The binder, an antibody Fv, covers a surface of a Prevotellaceae Abi family protein formed by two short helical stretches, the loop between them and a more distant loop. These binding effects, like the structures behind them, come from calculation rather than experiment.

Target sequence: MSTLRLYTKQALSISEQIELLKSRGLNIDDSSKAAKFLGEVSYFRFVQYLRPMEADKTTHQFKPNSRFEDAVALYNFDIELRDLMFKAVQRLEIALRTTYSKFPFG

Starting heavy (HC) and light (LC) chains: VH: QVQLVQSGAEVKKPGSSVKVSCKASGYNLIYLFINWVRQAPGQGLEWIGQINMNGEYINYNAKFQGRVTITVDKSTTTAYMELSSLRSEDTAVYFCAGPNPLKPTLLLEYWGQGTTVTVSS VL: DIQMTQSPSSLSASVGDRVTITCKASQDIYNSLAWYQQKPGKAPKFLIYYADRLAWGVPDRFSGSGSGTDFTLTISSLQPEDFATYFCQQYFDYPWTFGQGTKLEIK

Numbering is sequential along each chain. Binder residues carry the prefix HC or LC, and each step is compared with the parent sequence, the best design up to that point.

Step 1 mutates HC phenylalanine 33 to isoleucine in CDR-H1, and predicted binding is reduced. The aromatic ring rests on target Ser23, which the smaller side chain only grazes. HC Tyr57 also loses its hydrogen bond to the target Phe62 backbone and its packing on Pro64. New contacts with target Leu20, Asn27 and Pro64 apparently do not compensate.

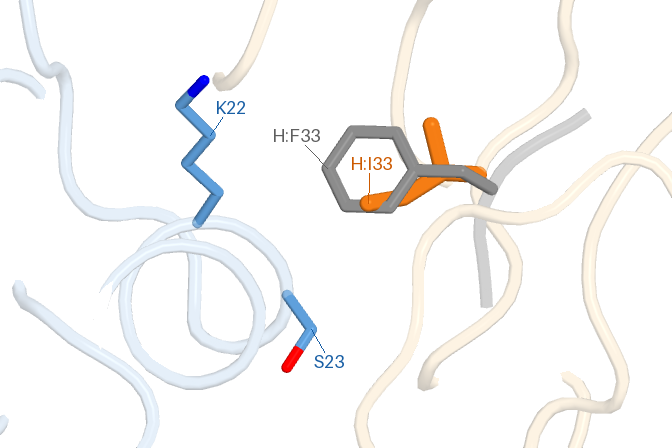
HC phenylalanine 33 to isoleucine near target Lys22 and Ser23, with the old side chain gray, the new one orange and target residues blue. Each close-up shows one of several predicted models, with close polar atoms joined by dashes; the text follows the consensus of the predictions, so the two can differ.

Step 2 changes LC asparagine 31 to aspartate in CDR-L1, and the modelled interface improves. Asparagine hydrogen-bonds to target Ser15 through both backbone and side chain, while aspartate keeps only the side-chain bond. A carboxylate is a good partner for a hydroxyl, but the contacts alone do not explain the gain. The mutation enters the parent sequence.

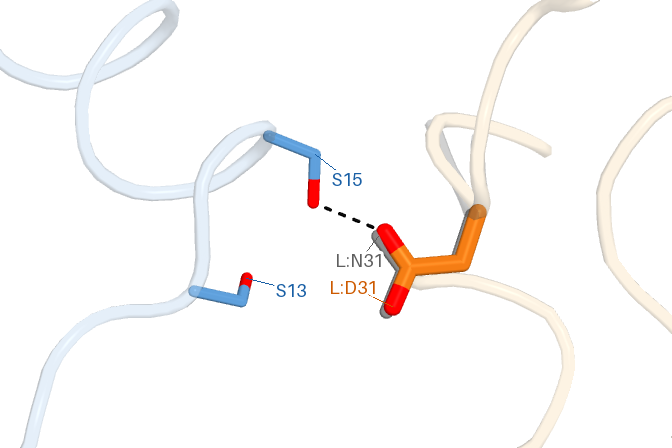
LC asparagine 31 to aspartate, with target Ser13 and Ser15.

Step 3 combines HC threonine 105 to isoleucine, LC tyrosine 50 to arginine and LC phenylalanine 92 to tyrosine. The variant is far less likely to bind, by the model, and has no reliable pose. In the parent, HC Thr105 (CDR-H3) brushes target Glu19, and LC Tyr50 (CDR-L2) lies on target Ser15 and Glu16. LC Phe92 (CDR-L3) packs against target Ser31, Ser32 and Ala35, where an added hydroxyl might not fit, although no single mutation can be blamed.

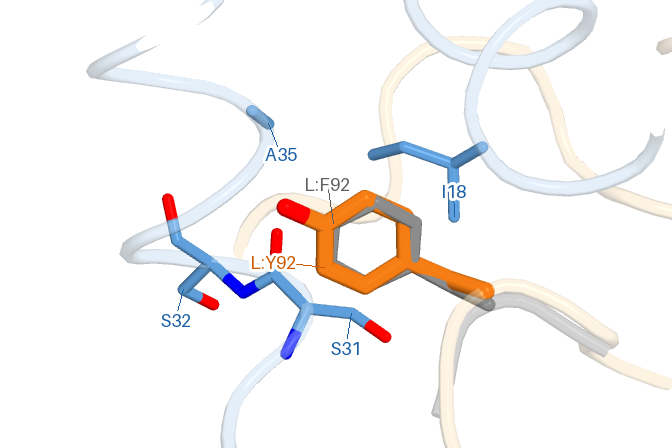
LC phenylalanine 92 to tyrosine, overlaid on the parent pose, with target Ile18, Ser31, Ser32 and Ala35.

In step 4, LC glutamine 27 goes to aspartate, LC tyrosine 50 to lysine and LC phenylalanine 92 to tyrosine. Predicted binding is sharply reduced, leaving the placement uncertain. LC Gln27 (CDR-L1) hydrogen-bonds to target Ser32, which a shorter aspartate may not reach. Steps 3 and 4 share both LC Tyr92 and a positive charge at LC 50, so either could be harmful, even though target Glu16 would seem to invite that charge.

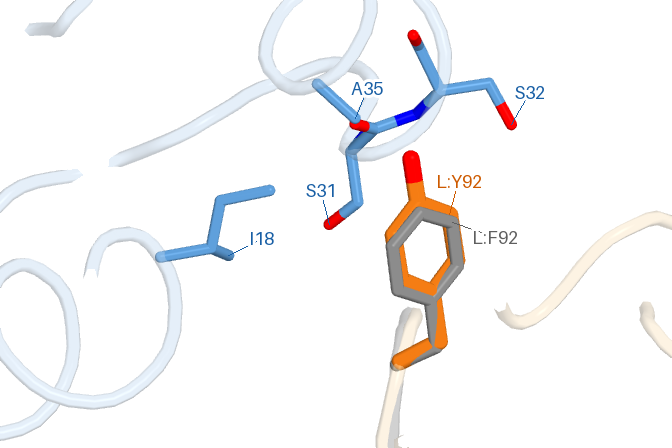
LC phenylalanine 92 to tyrosine, superposed on the parent pose, beside target Ile18, Ser31, Ser32 and Ala35.

Step 5, with HC tyrosine 57 to asparagine, HC leucine 106 to valine and LC tyrosine 30 to histidine, underperforms in silico. At HC 106 (CDR-H3), valine preserves the backbone bond to target Glu19 and the packing on Glu19, Lys22 and Ser23. HC Asn57 (CDR-H2) bonds to the backbone of target Gly25 instead of Phe62. LC His30 (CDR-L1) keeps target Ala35 but loses Ile14, and this reduced hydrophobic cover is one plausible cost.

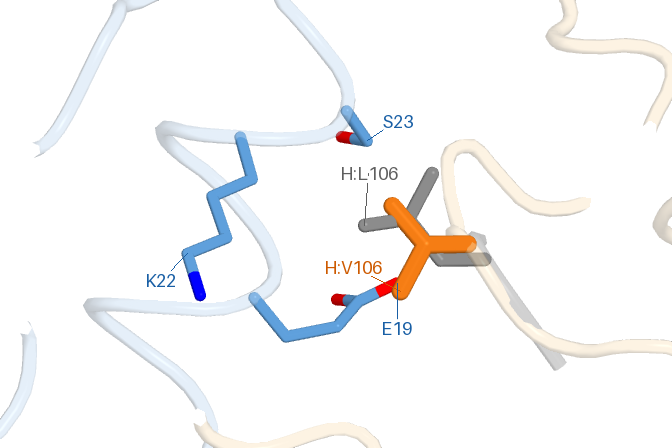
HC leucine 106 to valine, with target Glu19, Lys22 and Ser23.

Step 6 mutates HC tyrosine 31 to glutamine in CDR-H1, leaving predicted binding essentially unchanged. Tyrosine packs on target Gln61, whereas glutamine only skims target Ser23, Thr59 and Gln61. The ring therefore seems to contribute little here, and the parent sequence stays.

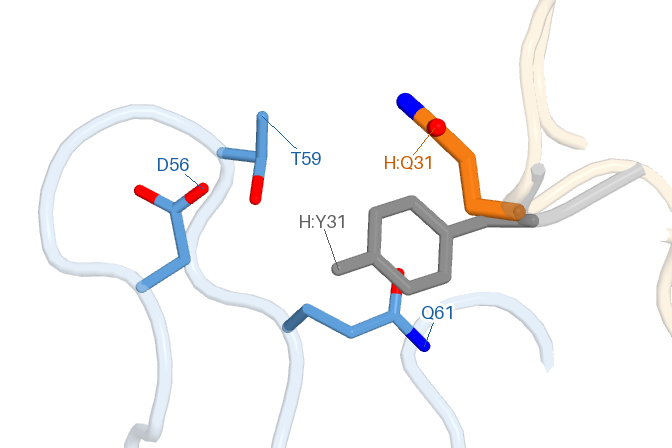
HC tyrosine 31 to glutamine, with target Asp56, Thr59 and Gln61.

Step 7 introduces HC leucine 102 to serine, HC threonine 105 to serine and LC tyrosine 50 to leucine, and the variant outperforms the parent in silico. HC 102 (CDR-H3) has no lasting target contact in either form, but HC Ser105 hydrogen-bonds to target Glu19, which threonine hardly reached. LC Leu50 keeps target Glu16 and releases Ser15, which gains hydrogen bonds from the LC Asp31 backbone and from LC Ser32. Smaller side chains may let these polar groups settle together, though their separate effects are unknown. All three mutations are carried forward.

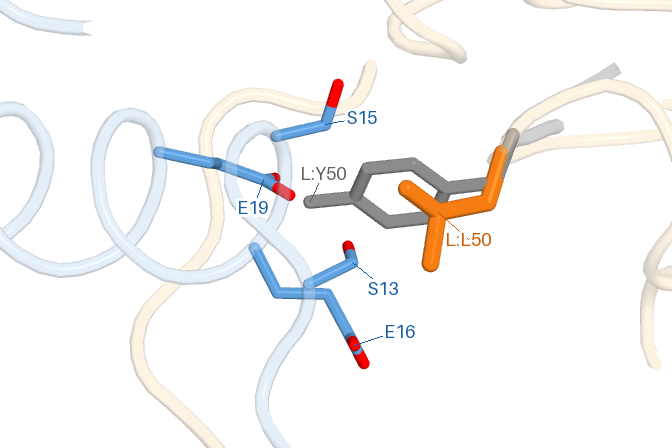
LC tyrosine 50 to leucine, with target Ser13, Ser15, Glu16 and Glu19.

Step 8 changes HC serine 105 to lysine, LC aspartate 31 to serine and LC aspartate 93 to tyrosine. The modelled interface deteriorates severely, and no dependable pose emerges. The mutations remove the serine that bonds to target Glu19 and alter a residue bonded to target Ser15. They also remove the carboxylate of LC Asp93 (CDR-L3), a residue that forms a salt bridge with target Lys22 and hydrogen-bonds to target Ser31. Relieving its like-charge proximity to target Asp30 evidently does not offset the combined cost.

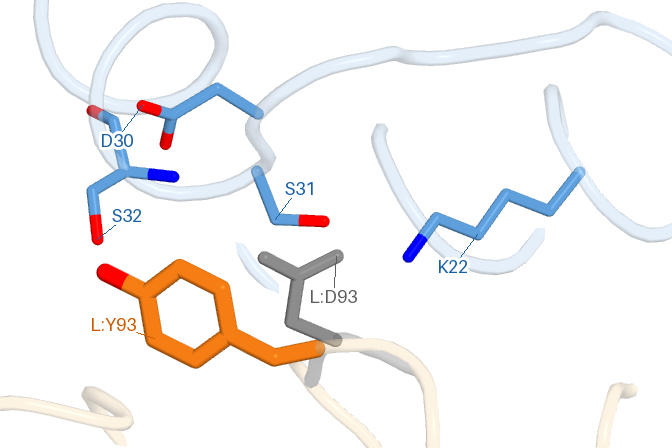
LC aspartate 93 to tyrosine, overlaid on the parent pose, with target Lys22, Asp30, Ser31 and Ser32.

Step 9 brings together HC tyrosine 31 to lysine, LC aspartate 31 back to asparagine and LC phenylalanine 92 to tyrosine. Predicted binding is greatly reduced, with no trustworthy pose. The first two positions contact target Gln61 and Ser15, respectively, while LC Phe92 now also packs on target Ile18. LC Tyr92 has accompanied three large losses, this time without a change at LC 50. Its hydroxyl may be unwelcome on this partly nonpolar patch, although it is never tested alone.

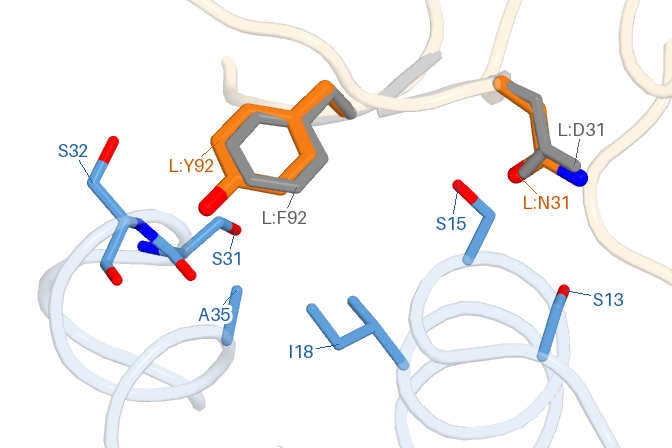
LC phenylalanine 92 to tyrosine and LC aspartate 31 to asparagine, laid over the parent pose, with target Ser15, Ile18, Ser31, Ser32 and Ala35.

Step 10 makes HC tyrosine 31 to lysine, LC aspartate 31 to threonine and LC tyrosine 91 to arginine, and performs about like the parent in silico. HC Lys31 contacts target Thr59 rather than Gln61, and LC Thr31 adds a side-chain bond to target Ser15. LC Arg91 (CDR-L3) replaces packing on target Glu19 with a salt bridge, but HC Leu106 loses its hold on that glutamate and HC Pro104 leaves target Leu20. Gains and losses may cancel, and nothing is retained.

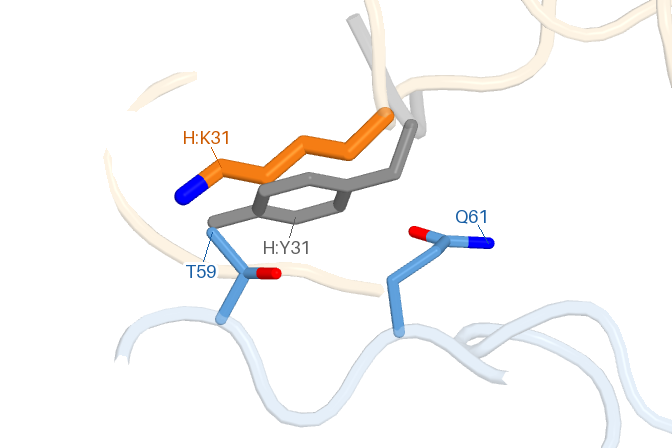
HC tyrosine 31 to lysine, with target Thr59 and Gln61.

With HC glutamate 56 to leucine, HC tyrosine 57 to proline and LC tyrosine 94 to lysine, step 11 leaves predicted binding about the same. HC 56 (CDR-H2) grazes target Pro64 either way, and HC Pro57 keeps target Gly25 but loses Phe62 and Pro64. LC 94 (CDR-L3) gives up packing on target Lys22, while the LC Asp93 salt bridge and the LC Tyr91 contact with target Glu19 disappear. These contacts thus appear dispensable, but the parent sequence is kept.

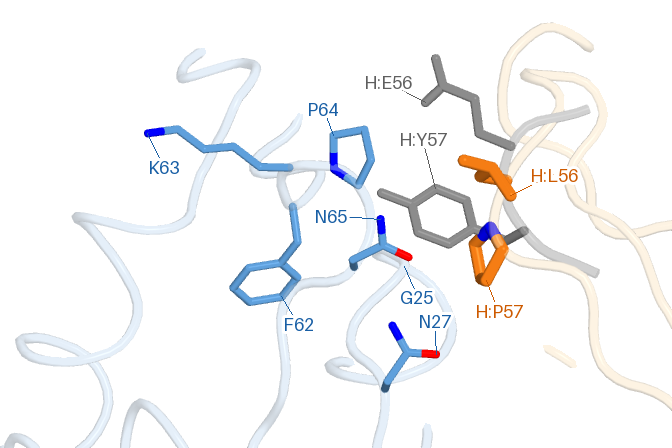
HC tyrosine 57 to proline and HC glutamate 56 to leucine, with target Gly25, Asn27, Phe62 and Pro64.

Step 12 mutates HC proline 104 to tyrosine, HC leucine 106 to tryptophan and LC tyrosine 30 to valine. By the model, the variant is much less likely to bind, and its position is unresolved. In the parent, HC Pro104 (CDR-H3) rests on target Leu20, and HC Leu106 fits against target Glu19, Lys22 and Ser23. Large rings could crowd this helix, and valine may be too short to cover target Ile14 and Ala35.

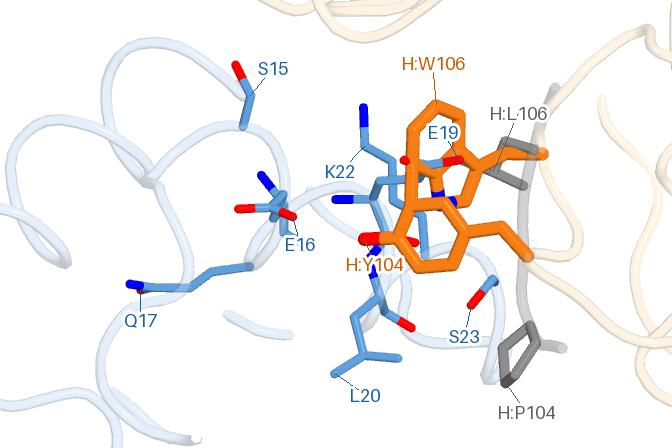
HC leucine 106 to tryptophan and HC proline 104 to tyrosine, overlaid on the parent pose, with target Glu19, Leu20, Lys22 and Ser23.

Step 13 combines HC leucine 32 to tryptophan, HC phenylalanine 33 to isoleucine and HC asparagine 52 to serine, and predicted binding is improved. Neither HC 32 (CDR-H1) nor HC 52 (CDR-H2) steadily touches the target, but HC Ile33 now packs on target Ser23, unlike in step 1. HC Tyr31 gains a hydrogen bond to target Asp56 and packing on Thr59, and HC Tyr57 reaches target Lys22. The LC Asp93 salt bridge and the LC Tyr91 contact with target Glu19 are lost. The surrounding mutations may reshape the loops to suit isoleucine. All three join the parent sequence.

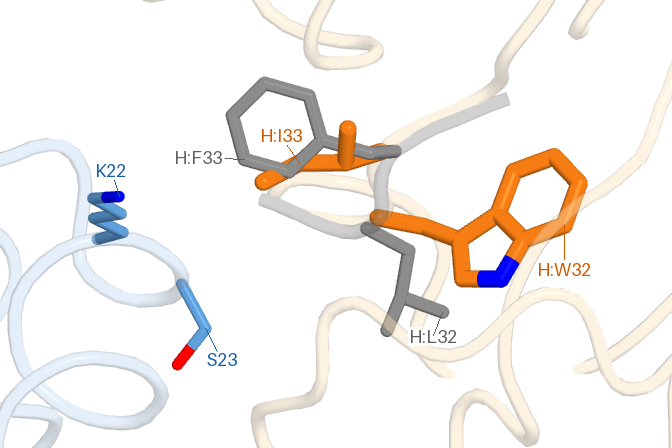
HC phenylalanine 33 to isoleucine and HC leucine 32 to tryptophan, with target Lys22 and Ser23.

Step 14 changes LC tyrosine 30 to arginine, and the modelled interface deteriorates drastically, with no credible pose. This single mutation replaces a ring lying on target Ile14 and Ala35 with a flexible, charged side chain that probably suits those nonpolar residues poorly. The earlier histidine and valine variants are consistent with a need for broad hydrophobic packing here.

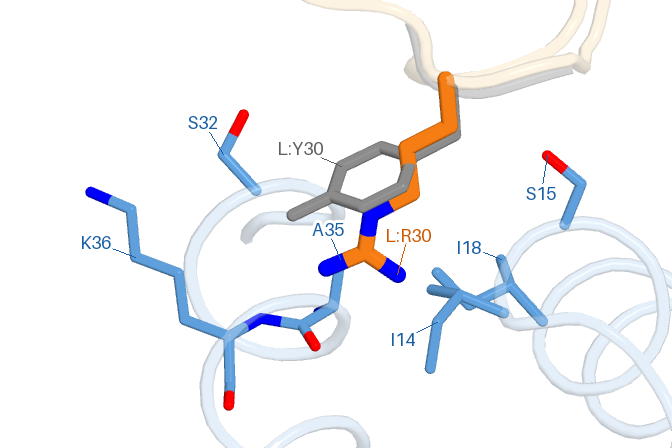
LC tyrosine 30 to arginine, superposed on the parent pose, with target Ile14, Ile18, Ala35 and Lys36.

Step 15 introduces HC proline 104 to asparagine, HC leucine 107 to phenylalanine and LC serine 32 to tyrosine. It underperforms badly in silico and cannot be placed with confidence. The parent residues contact target Leu20, Glu19 and Ser15, respectively. Losing proline may loosen CDR-H3, phenylalanine may crowd the same loop, and tyrosine in CDR-L1 is unlikely to reproduce serine's short-range hydrogen bonds. These effects cannot be separated.

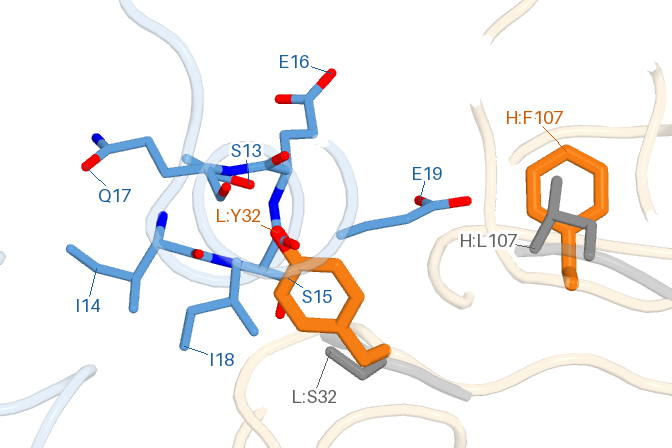
LC serine 32 to tyrosine and HC leucine 107 to phenylalanine, overlaid on the parent pose, with target Ser15, Glu16, Ile18 and Glu19.

The best design is that of step 13, which carries the mutations of steps 2, 7 and 13. It far outperforms the starting antibody in silico, and its interface is predicted with confidence.

Final sequence: VH: QVQLVQSGAEVKKPGSSVKVSCKASGYNLIYWIINWVRQAPGQGLEWIGQISMNGEYINYNAKFQGRVTITVDKSTTTAYMELSSLRSEDTAVYFCAGPNPSKPSLLLEYWGQGTTVTVSS VL: DIQMTQSPSSLSASVGDRVTITCKASQDIYDSLAWYQQKPGKAPKFLIYLADRLAWGVPDRFSGSGSGTDFTLTISSLQPEDFATYFCQQYFDYPWTFGQGTKLEIK

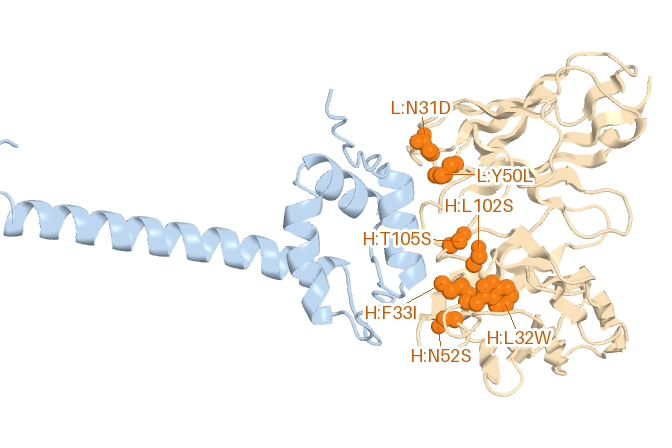
The final complex, with the target pale blue, the binder pale orange and side chains that differ from the start as orange spheres.

On this target, the predictions favor aromatic packing by LC Tyr30 on target Ile14 and Ala35, and by LC Phe92 on target Ile18, Ser31, Ser32 and Ala35. They favor small hydrogen-bonding residues at LC 31 and 32 facing target Ser15, and at HC 105 facing target Glu19. Compact nonpolar side chains at HC 104, 106 and 107 cover the helix from target Glu19 to Ser23. LC Leu50 and LC Arg53 meet target Glu16 through packing and a salt bridge, and LC Asp93 bonds to target Ser31. HC 31, 56 and 57 and LC 94 appear more tolerant, while the choice at HC 33 depends on its context. The clearest mutation to avoid is arginine at LC 30. Tyrosine at LC 92, positive charge at LC 50 and bulky rings in CDR-H3 or at LC 32 are also disfavored, though only on evidence from combined mutations.